# Side-chain changes in a minibinder against a helix-turn-helix DNA binding domain protein

The binder covered a surface of the helix-turn-helix DNA binding domain protein made up of a loop with exposed backbone, nearby helices and the end of the chain. Nonpolar side chains lay there alongside several charged ones. The binder was an 80-residue minibinder. All structures and effects on binding were computed rather than measured.

Target sequence: MPPHQLPSRALSVVDASGVPRRDIATSLGISATTLNRRLSGESPFKADELVGLANILGVKPSELL

Starting design: SRAERRFRRRLEELAALFPGLSPDILVFAIVLEAQLSPEEAERFTERYAPDPKGYSPEQRAALEEVIEEMERRRKEALAQ

Here is the predicted structure of the unmutated complex.
């Protein structure tokens, strides 16, 4: 059964931001591969990653849910 | 224990609703909601949250904002 996951807004917000994913990953201290897994829903965001992503993108953390 | 079983059930429920959020966020949410003793809160945080580190005041405020939105979405899902 394909996993049913609640939609994540993080992917959409990142894509709309124009900030390259490589730069985001570097700022968060994770690999680009790890960031892509977070954005695809293959692995969950940790607290520091979610808060850090929001700061980089200039949005409230709740907009990334 | 009974408190621990209830904690695990809430954690599983939140993980199903928010699969994009890691257990450290979910545990923080439950600890803020539940009327746990300080000892229980510390023990469950250590057991169920990976990398159980303290949060800066800025990080805590940001996480509380996330938790408020999680509650709104839970209420919306139940109202369907």
């Amino acid at each position: 059964m394909p996993p049913h996951q609640l939609p994540s807004r993080a992917l959409s917000v990142v894509d709309a931001s124009g900030v390259p994913r490589r730069d985001i990953a570097t700022s968060l201290g994770i690999s680009a591969t790890t960031l892509n897994r977070r954005l695809s829903g293959e692995s969950p965001f940790k607290a520091d990653e979610l808060v850090g992503l929001a700061n980089i993108l200039g949005v409230k953390p709740s907009e990334l849910l | 224990s009974r408190a621990e079983r209830r904690f695990r059930r809430r954690l599983e429920e939140l993980a199903a609703l928010f699969p994009g959020l890691s257990p450290d966020i979910l545990v923080f949410a439950i600890v803020l909601e539940a009327q746990l003793s300080p000892e229980e809160a510390e023990r469950f945080t250590e057991r169920y949250a990976p990398d159980p580190k303290g949060y800066s005041p800025e990080q805590r405020a940001a996480l509380e904002e996330v938790i408020e939105e999680m509650e709104r979405r839970r209420k919306e899902a139940l109202a369907q």

In the starting design, binder G20 and S22 paired with the backbone of target F45, while binder D24 and I25 met target A47. The binder's fourth helix ran from target V51 to target L65. Each mutant was built on and compared with the current lead, initially this design. Residues below belong to the binder unless labelled as the target's.

## 1. G20L+S22L+E65L

Binding to the target under G20L+S22L+E65L was predicted to be severely impaired. Loop residues G20 and S22 had hydrogen-bonded to target F45, and E65, on the fourth helix, to target S62. The mutant could not be placed reliably. Leucine side chains cannot form hydrogen bonds and may have crowded the loop, but the individual effects were not separable.

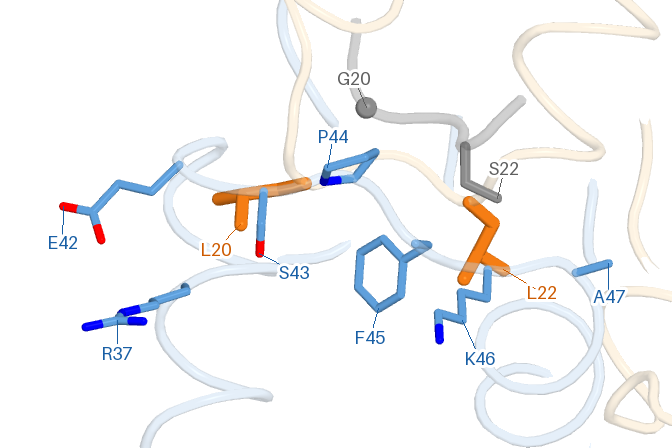
S22L and G20L near target P44, F45 and K46, with old side chains in gray, new ones in orange and target residues in blue. These views use one predicted model apiece and draw its polar contacts as dashes; the text counts only contacts that most of the models share.

## 2. G20Y+Y55F

Following G20Y+Y55F, the target was expected to be bound far worse than by the current lead. G20 had paired with target F45, and loop residue Y55 had rested on target A47. No dependable complex emerged. Both mutants so far had replaced G20, suggesting that the loop needed glycine's small size or backbone freedom, although neither isolated that change.

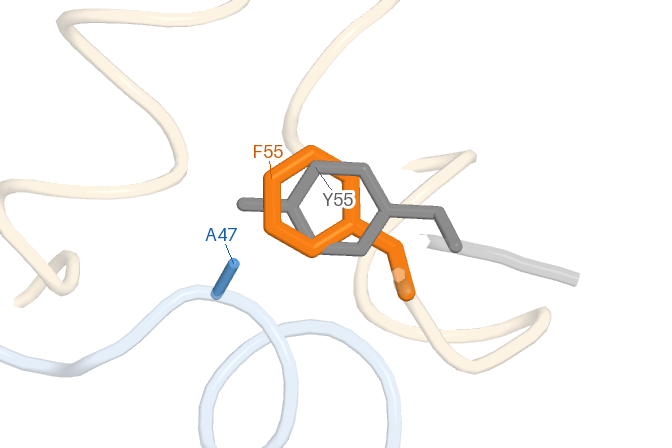
Y55F beside target A47.

## 3. R73W

For the R73W mutant, computed affinity declined sharply. R73, on the fourth helix, had lain against target L65 and hydrogen-bonded to its backbone, despite the nearby positive charge of target R9. Tryptophan left the binding mode unresolved. Arginine's polar contact was probably worth more than any repulsion it incurred.

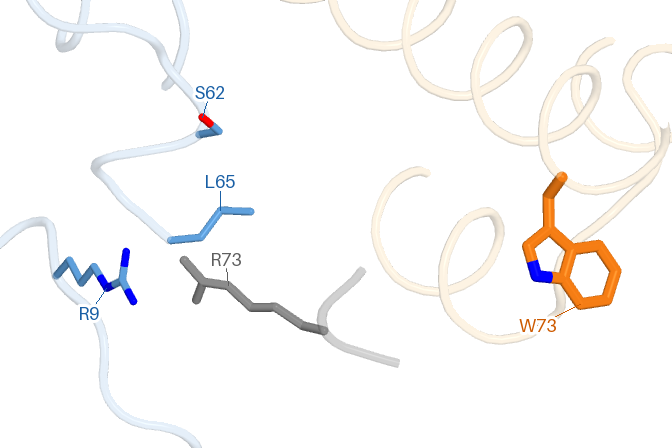
R73W with target R9, S62 and L65.

## 4. D24Y

With D24Y present, the binder's modelled hold on the target loosened greatly. D24, on the second helix, had touched target A47 and hydrogen-bonded to its backbone. The mutant had no trustworthy placement. A short carboxylate is well suited to accepting a bond from a backbone amide, a geometry that bulky tyrosine presumably could not reproduce.

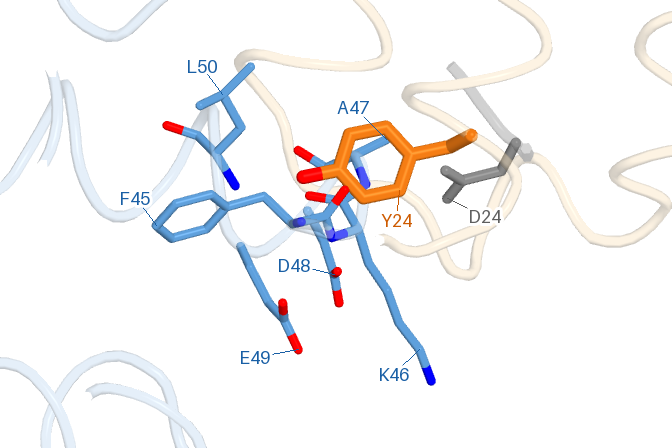
D24Y near target K46, A47 and D48.

## 5. F18D+D24L+L63R

Predicted binding under F18D+D24L+L63R was heavily impaired. Loop residue F18 had only grazed target L6, D24 had bonded to target A47, and L63, on the fourth helix, had covered target A47 and V51. New contacts could not be assigned. The missing hydrogen-bond acceptor or the charges placed against nonpolar surface could each have been responsible.

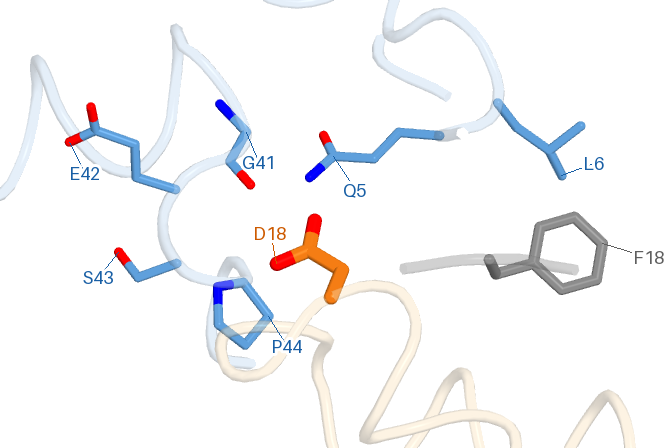
F18D near target Q5, L6 and P44.

## 6. E65S+R73F

After E65S+R73F, the target was predicted to be bound much more weakly than by the current lead. E65 had contacted target K60 and hydrogen-bonded to both the side chain and backbone of target S62, while R73 had bonded to target L65. The mutant's position was uncertain. Serine's short reach and phenylalanine's lack of polar groups may have undone both attachments.

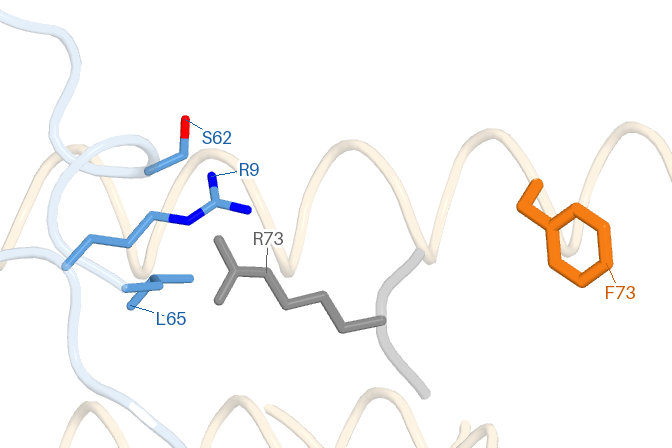
R73F with target R9, S62 and L65.

## 7. S22G+Q59L

For the S22G+Q59L mutant, predicted affinity improved. G22 kept the backbone pairing with target F45, but gave up serine's additional hydrogen bond and its contacts with target P44 and K46. On the fourth helix, Q59 had only brushed target D48 and V51, whereas L59 settled against that valine. Elsewhere, D24 gained contact with target K46, and L63 lost contact with target V51.

Leucine plausibly offered the valine a better nonpolar partner, and glycine may have eased the loop's fit, but neither was tested alone. This mutant became the current lead.

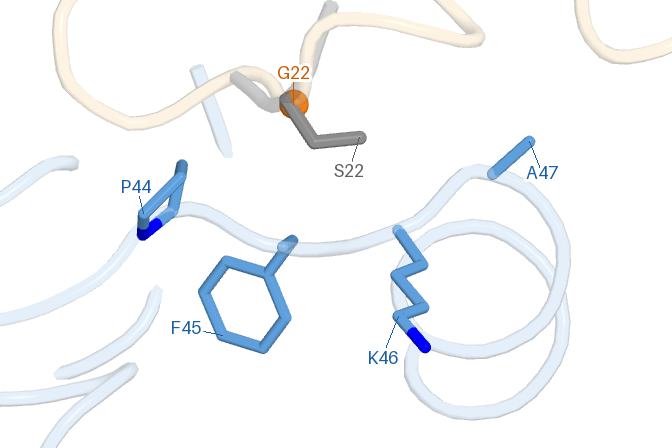
S22G beside target P44, F45, K46 and A47.

## 8. R74E

With R74E in place, the binder's hold was predicted to tighten. Neither arginine nor glutamate at this fourth-helix position made a persistent contact with the target, so contacts did not explain the gain. Reversing one charge in a strongly basic stretch may have reduced repulsion within the helix. The change was carried forward.

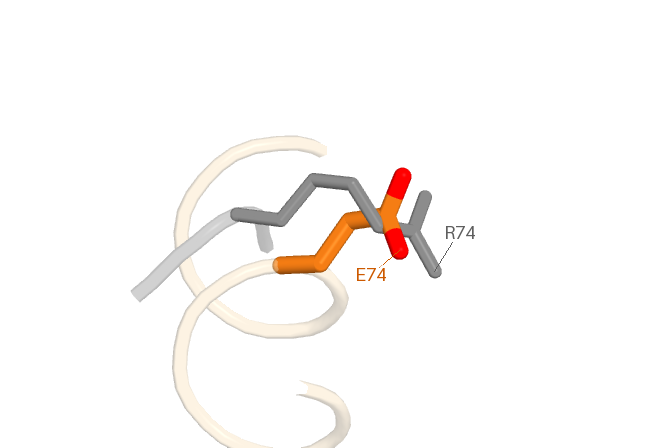
R74E, with no target residue close enough to be drawn.

## 9. A3K+Q35G+G54N

Modelled binding under A3K+Q35G+G54N was improved. Position 3 lay in the first helix and positions 35 and 54 in loops, and none engaged the target consistently before or after. The benefit was presumably indirect, perhaps because glycine and asparagine suit turns. All three changes joined the current lead.

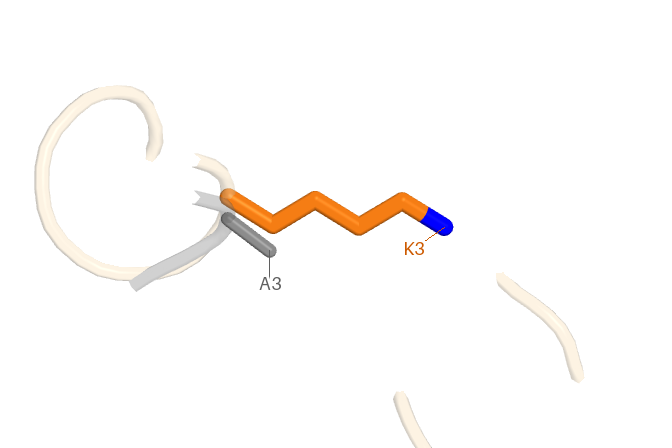
A3K, with no target residue near enough to appear.

## 10. D24G+I25K+D51E

Following D24G+I25K+D51E, the target was expected to be bound far less well. In the current lead, D24 bonded to target A47, I25 lay against target K46, A47 and L50, and loop residue D51 formed a salt bridge with target K46. The mutant gave no credible arrangement. Glutamate conserved the charge at position 51, making the lost aspartate at 24 and the lysine at a largely nonpolar site likelier, though unproven, causes.

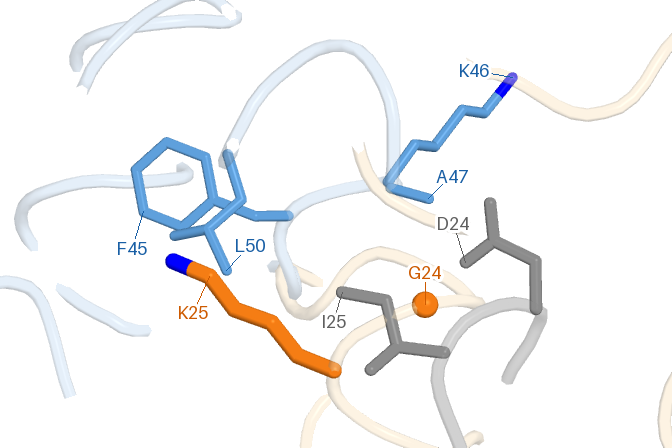
I25K and D24G with target F45, K46, A47 and L50.

## 11. A62L+L63F+E65Q

For the A62L+L63F+E65Q mutant, computed affinity fell steeply. Along the fourth helix, A62 had met target V51, L63 target A47, and E65 target K60 and S62. The binder adopted a different orientation in which none of the new residues held a stable contact. The larger side chains may have kept the helix from lying close.

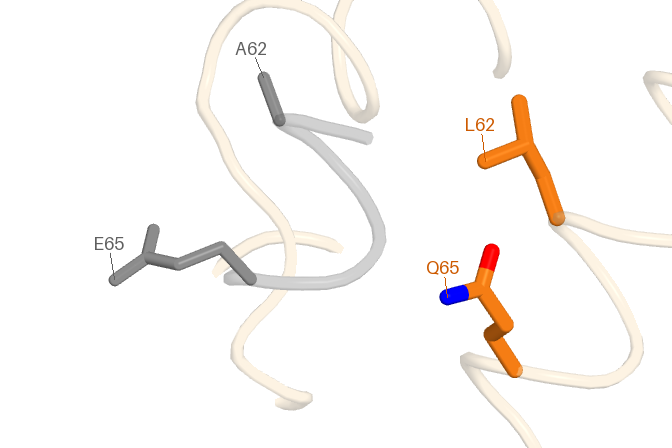
E65Q and A62L, with no target residue close enough to be shown.

## 12. A62K

With A62K present, the predicted hold on the target loosened drastically. Alanine's methyl group had sat against target V51, whereas the lysine mutant could not be positioned with confidence. Together with the preceding mutant, this suggested little room at position 62 for a larger side chain, whether charged or nonpolar.

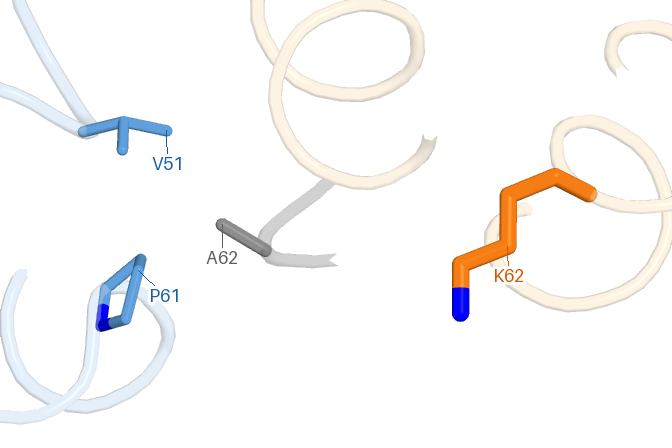
A62K near target V51 and P61.

## 13. D24K+L26K+E65D

Binding under D24K+L26K+E65D was computed to be greatly impaired. D24 and E65 had hydrogen-bonded to target A47 and S62, respectively, while L26, on the second helix, had no regular partner on the target. No reliable complex was obtained. Positive charge beside target K46 and a shortened acid at position 65 could both have contributed.

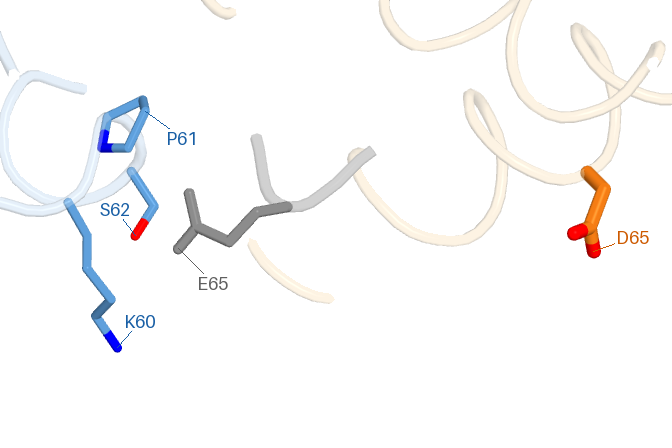
E65D with target K60, P61 and S62.

## 14. L21V

After L21V, the target was predicted to be bound far worse than by the current lead. Loop residue L21 had pressed against target L65, but valine only skimmed target P44, F45 and L65. Packing of I25 against target K46 and of R73 against target L65 also disappeared. Nonpolar character alone seemed insufficient, and leucine's extra reach probably helped seat the surrounding interface.

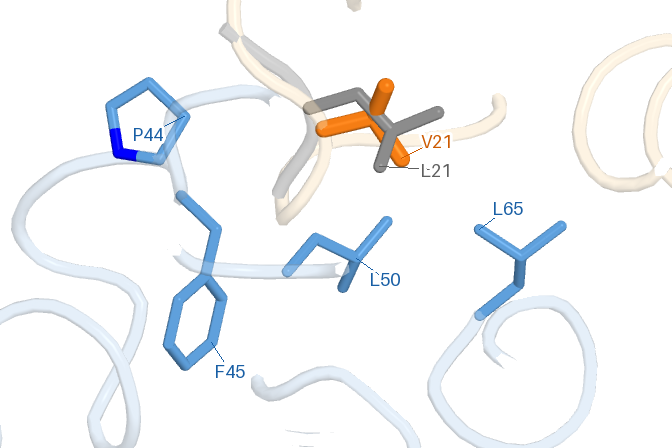
L21V among target P44, F45, L50 and L65.

## 15. D24L

For the D24L mutant, modelled affinity dropped sharply. Aspartate had contacted target K46 and A47 and bonded to the latter's backbone, while leucine yielded no well-defined binding mode. Because leucine is similarly branched but nonpolar, the result pointed to a need for the carboxylate itself.

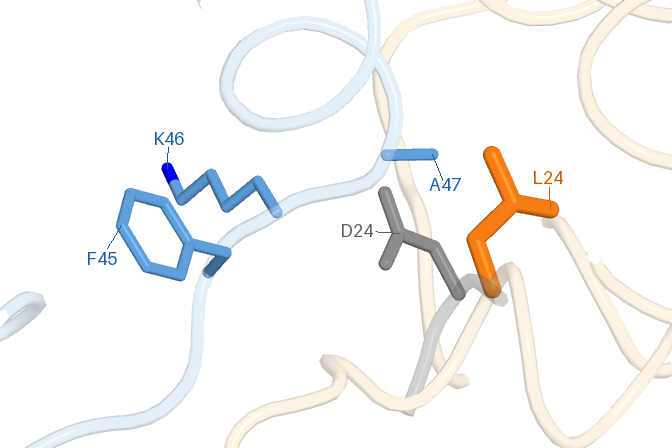
D24L beside target F45, K46 and A47.

## 16. Y55T+E69S

With Y55T+E69S present, the binder's hold was expected to loosen. T55 lost tyrosine's contact with target A47. On the fourth helix, S69 scarcely reached target S62 and L65, against which glutamate had rested, and E65 no longer lay against target K60. Target L6 gained a backbone hydrogen bond from L17 and packing from F18, but these apparently did not make up for the shortened side chains.

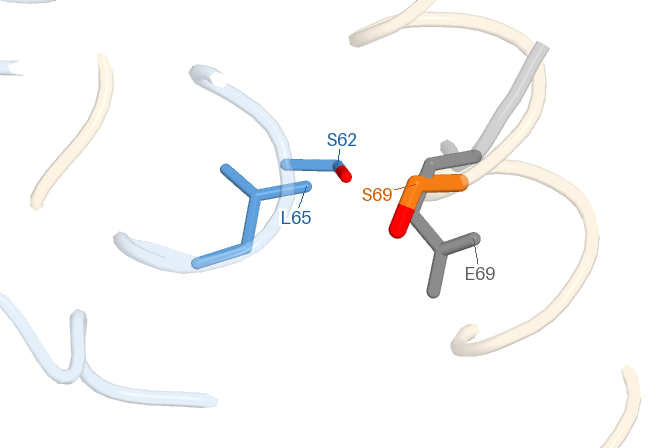
E69S with target S62 and L65.

## 17. D24G

Predicted binding under D24G was severely impaired. Glycine retained none of aspartate's steady contacts with target K46 and A47. The binder shifted, and target K46 lost both its contact with I25 and its salt bridge with D51. Since tyrosine, leucine and glycine each fared poorly alone, loss of the aspartate's interactions was a better explanation than crowding.

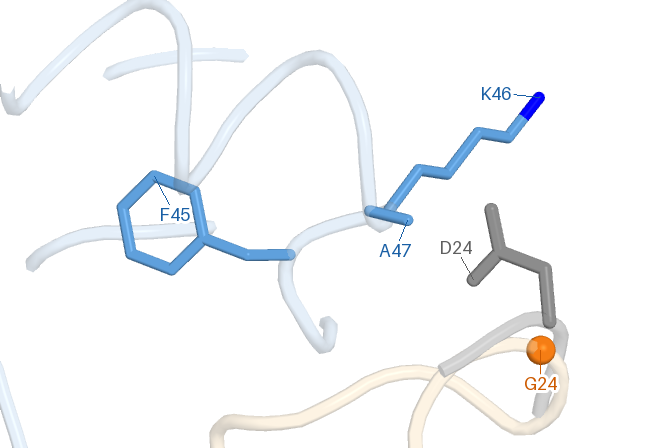
D24G beside target F45, K46 and A47.

## Final design and interface preferences

The best design carried A3K+S22G+Q35G+G54N+Q59L+R74E. It was predicted to bind far better than the starting design, with a confidently modelled interface.

Final sequence: SRKERRFRRRLEELAALFPGLGPDILVFAIVLEAGLSPEEAERFTERYAPDPKNYSPELRAALEEVIEEMERREKEALAQ

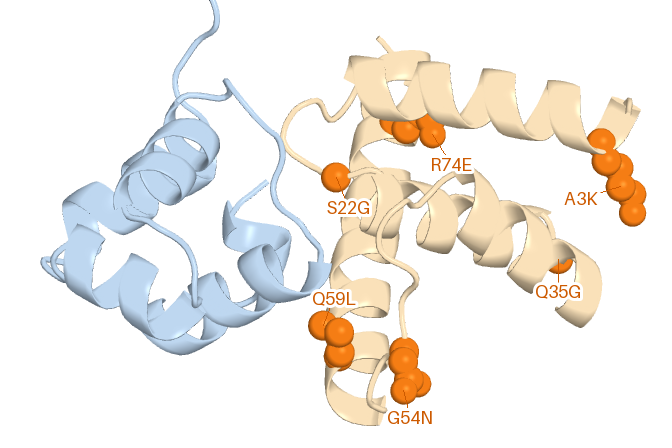
The final complex, with the target in pale blue, the binder in pale orange and side chains that differ from the start as orange spheres.

The predictions favored a binder that hydrogen-bonded to the target's exposed backbone. Glycines at 20 and 22 paired with target F45, glutamate at 65 bonded to target S62, and arginine at 73 to target L65. Aspartate at 24, bonded to target A47, was the best-supported preference, and D51 supplied a countercharge for the adjacent target K46.

Around these bonds, the favored design had closely sized, largely nonpolar side chains: leucine at 21 and valine at 66 on target L65, leucine at 59 and a small alanine at 62 on target V51, and I25, Y55 and L63 around target A47. The predictions argued against replacing D24, making position 73 aromatic, shortening L21 or placing a long side chain at 62. Evidence against enlarging G20, altering E65 or trimming Y55 and E69 came only from combined changes. Positions away from the interface also offered predicted gains, although contacts did not account for them.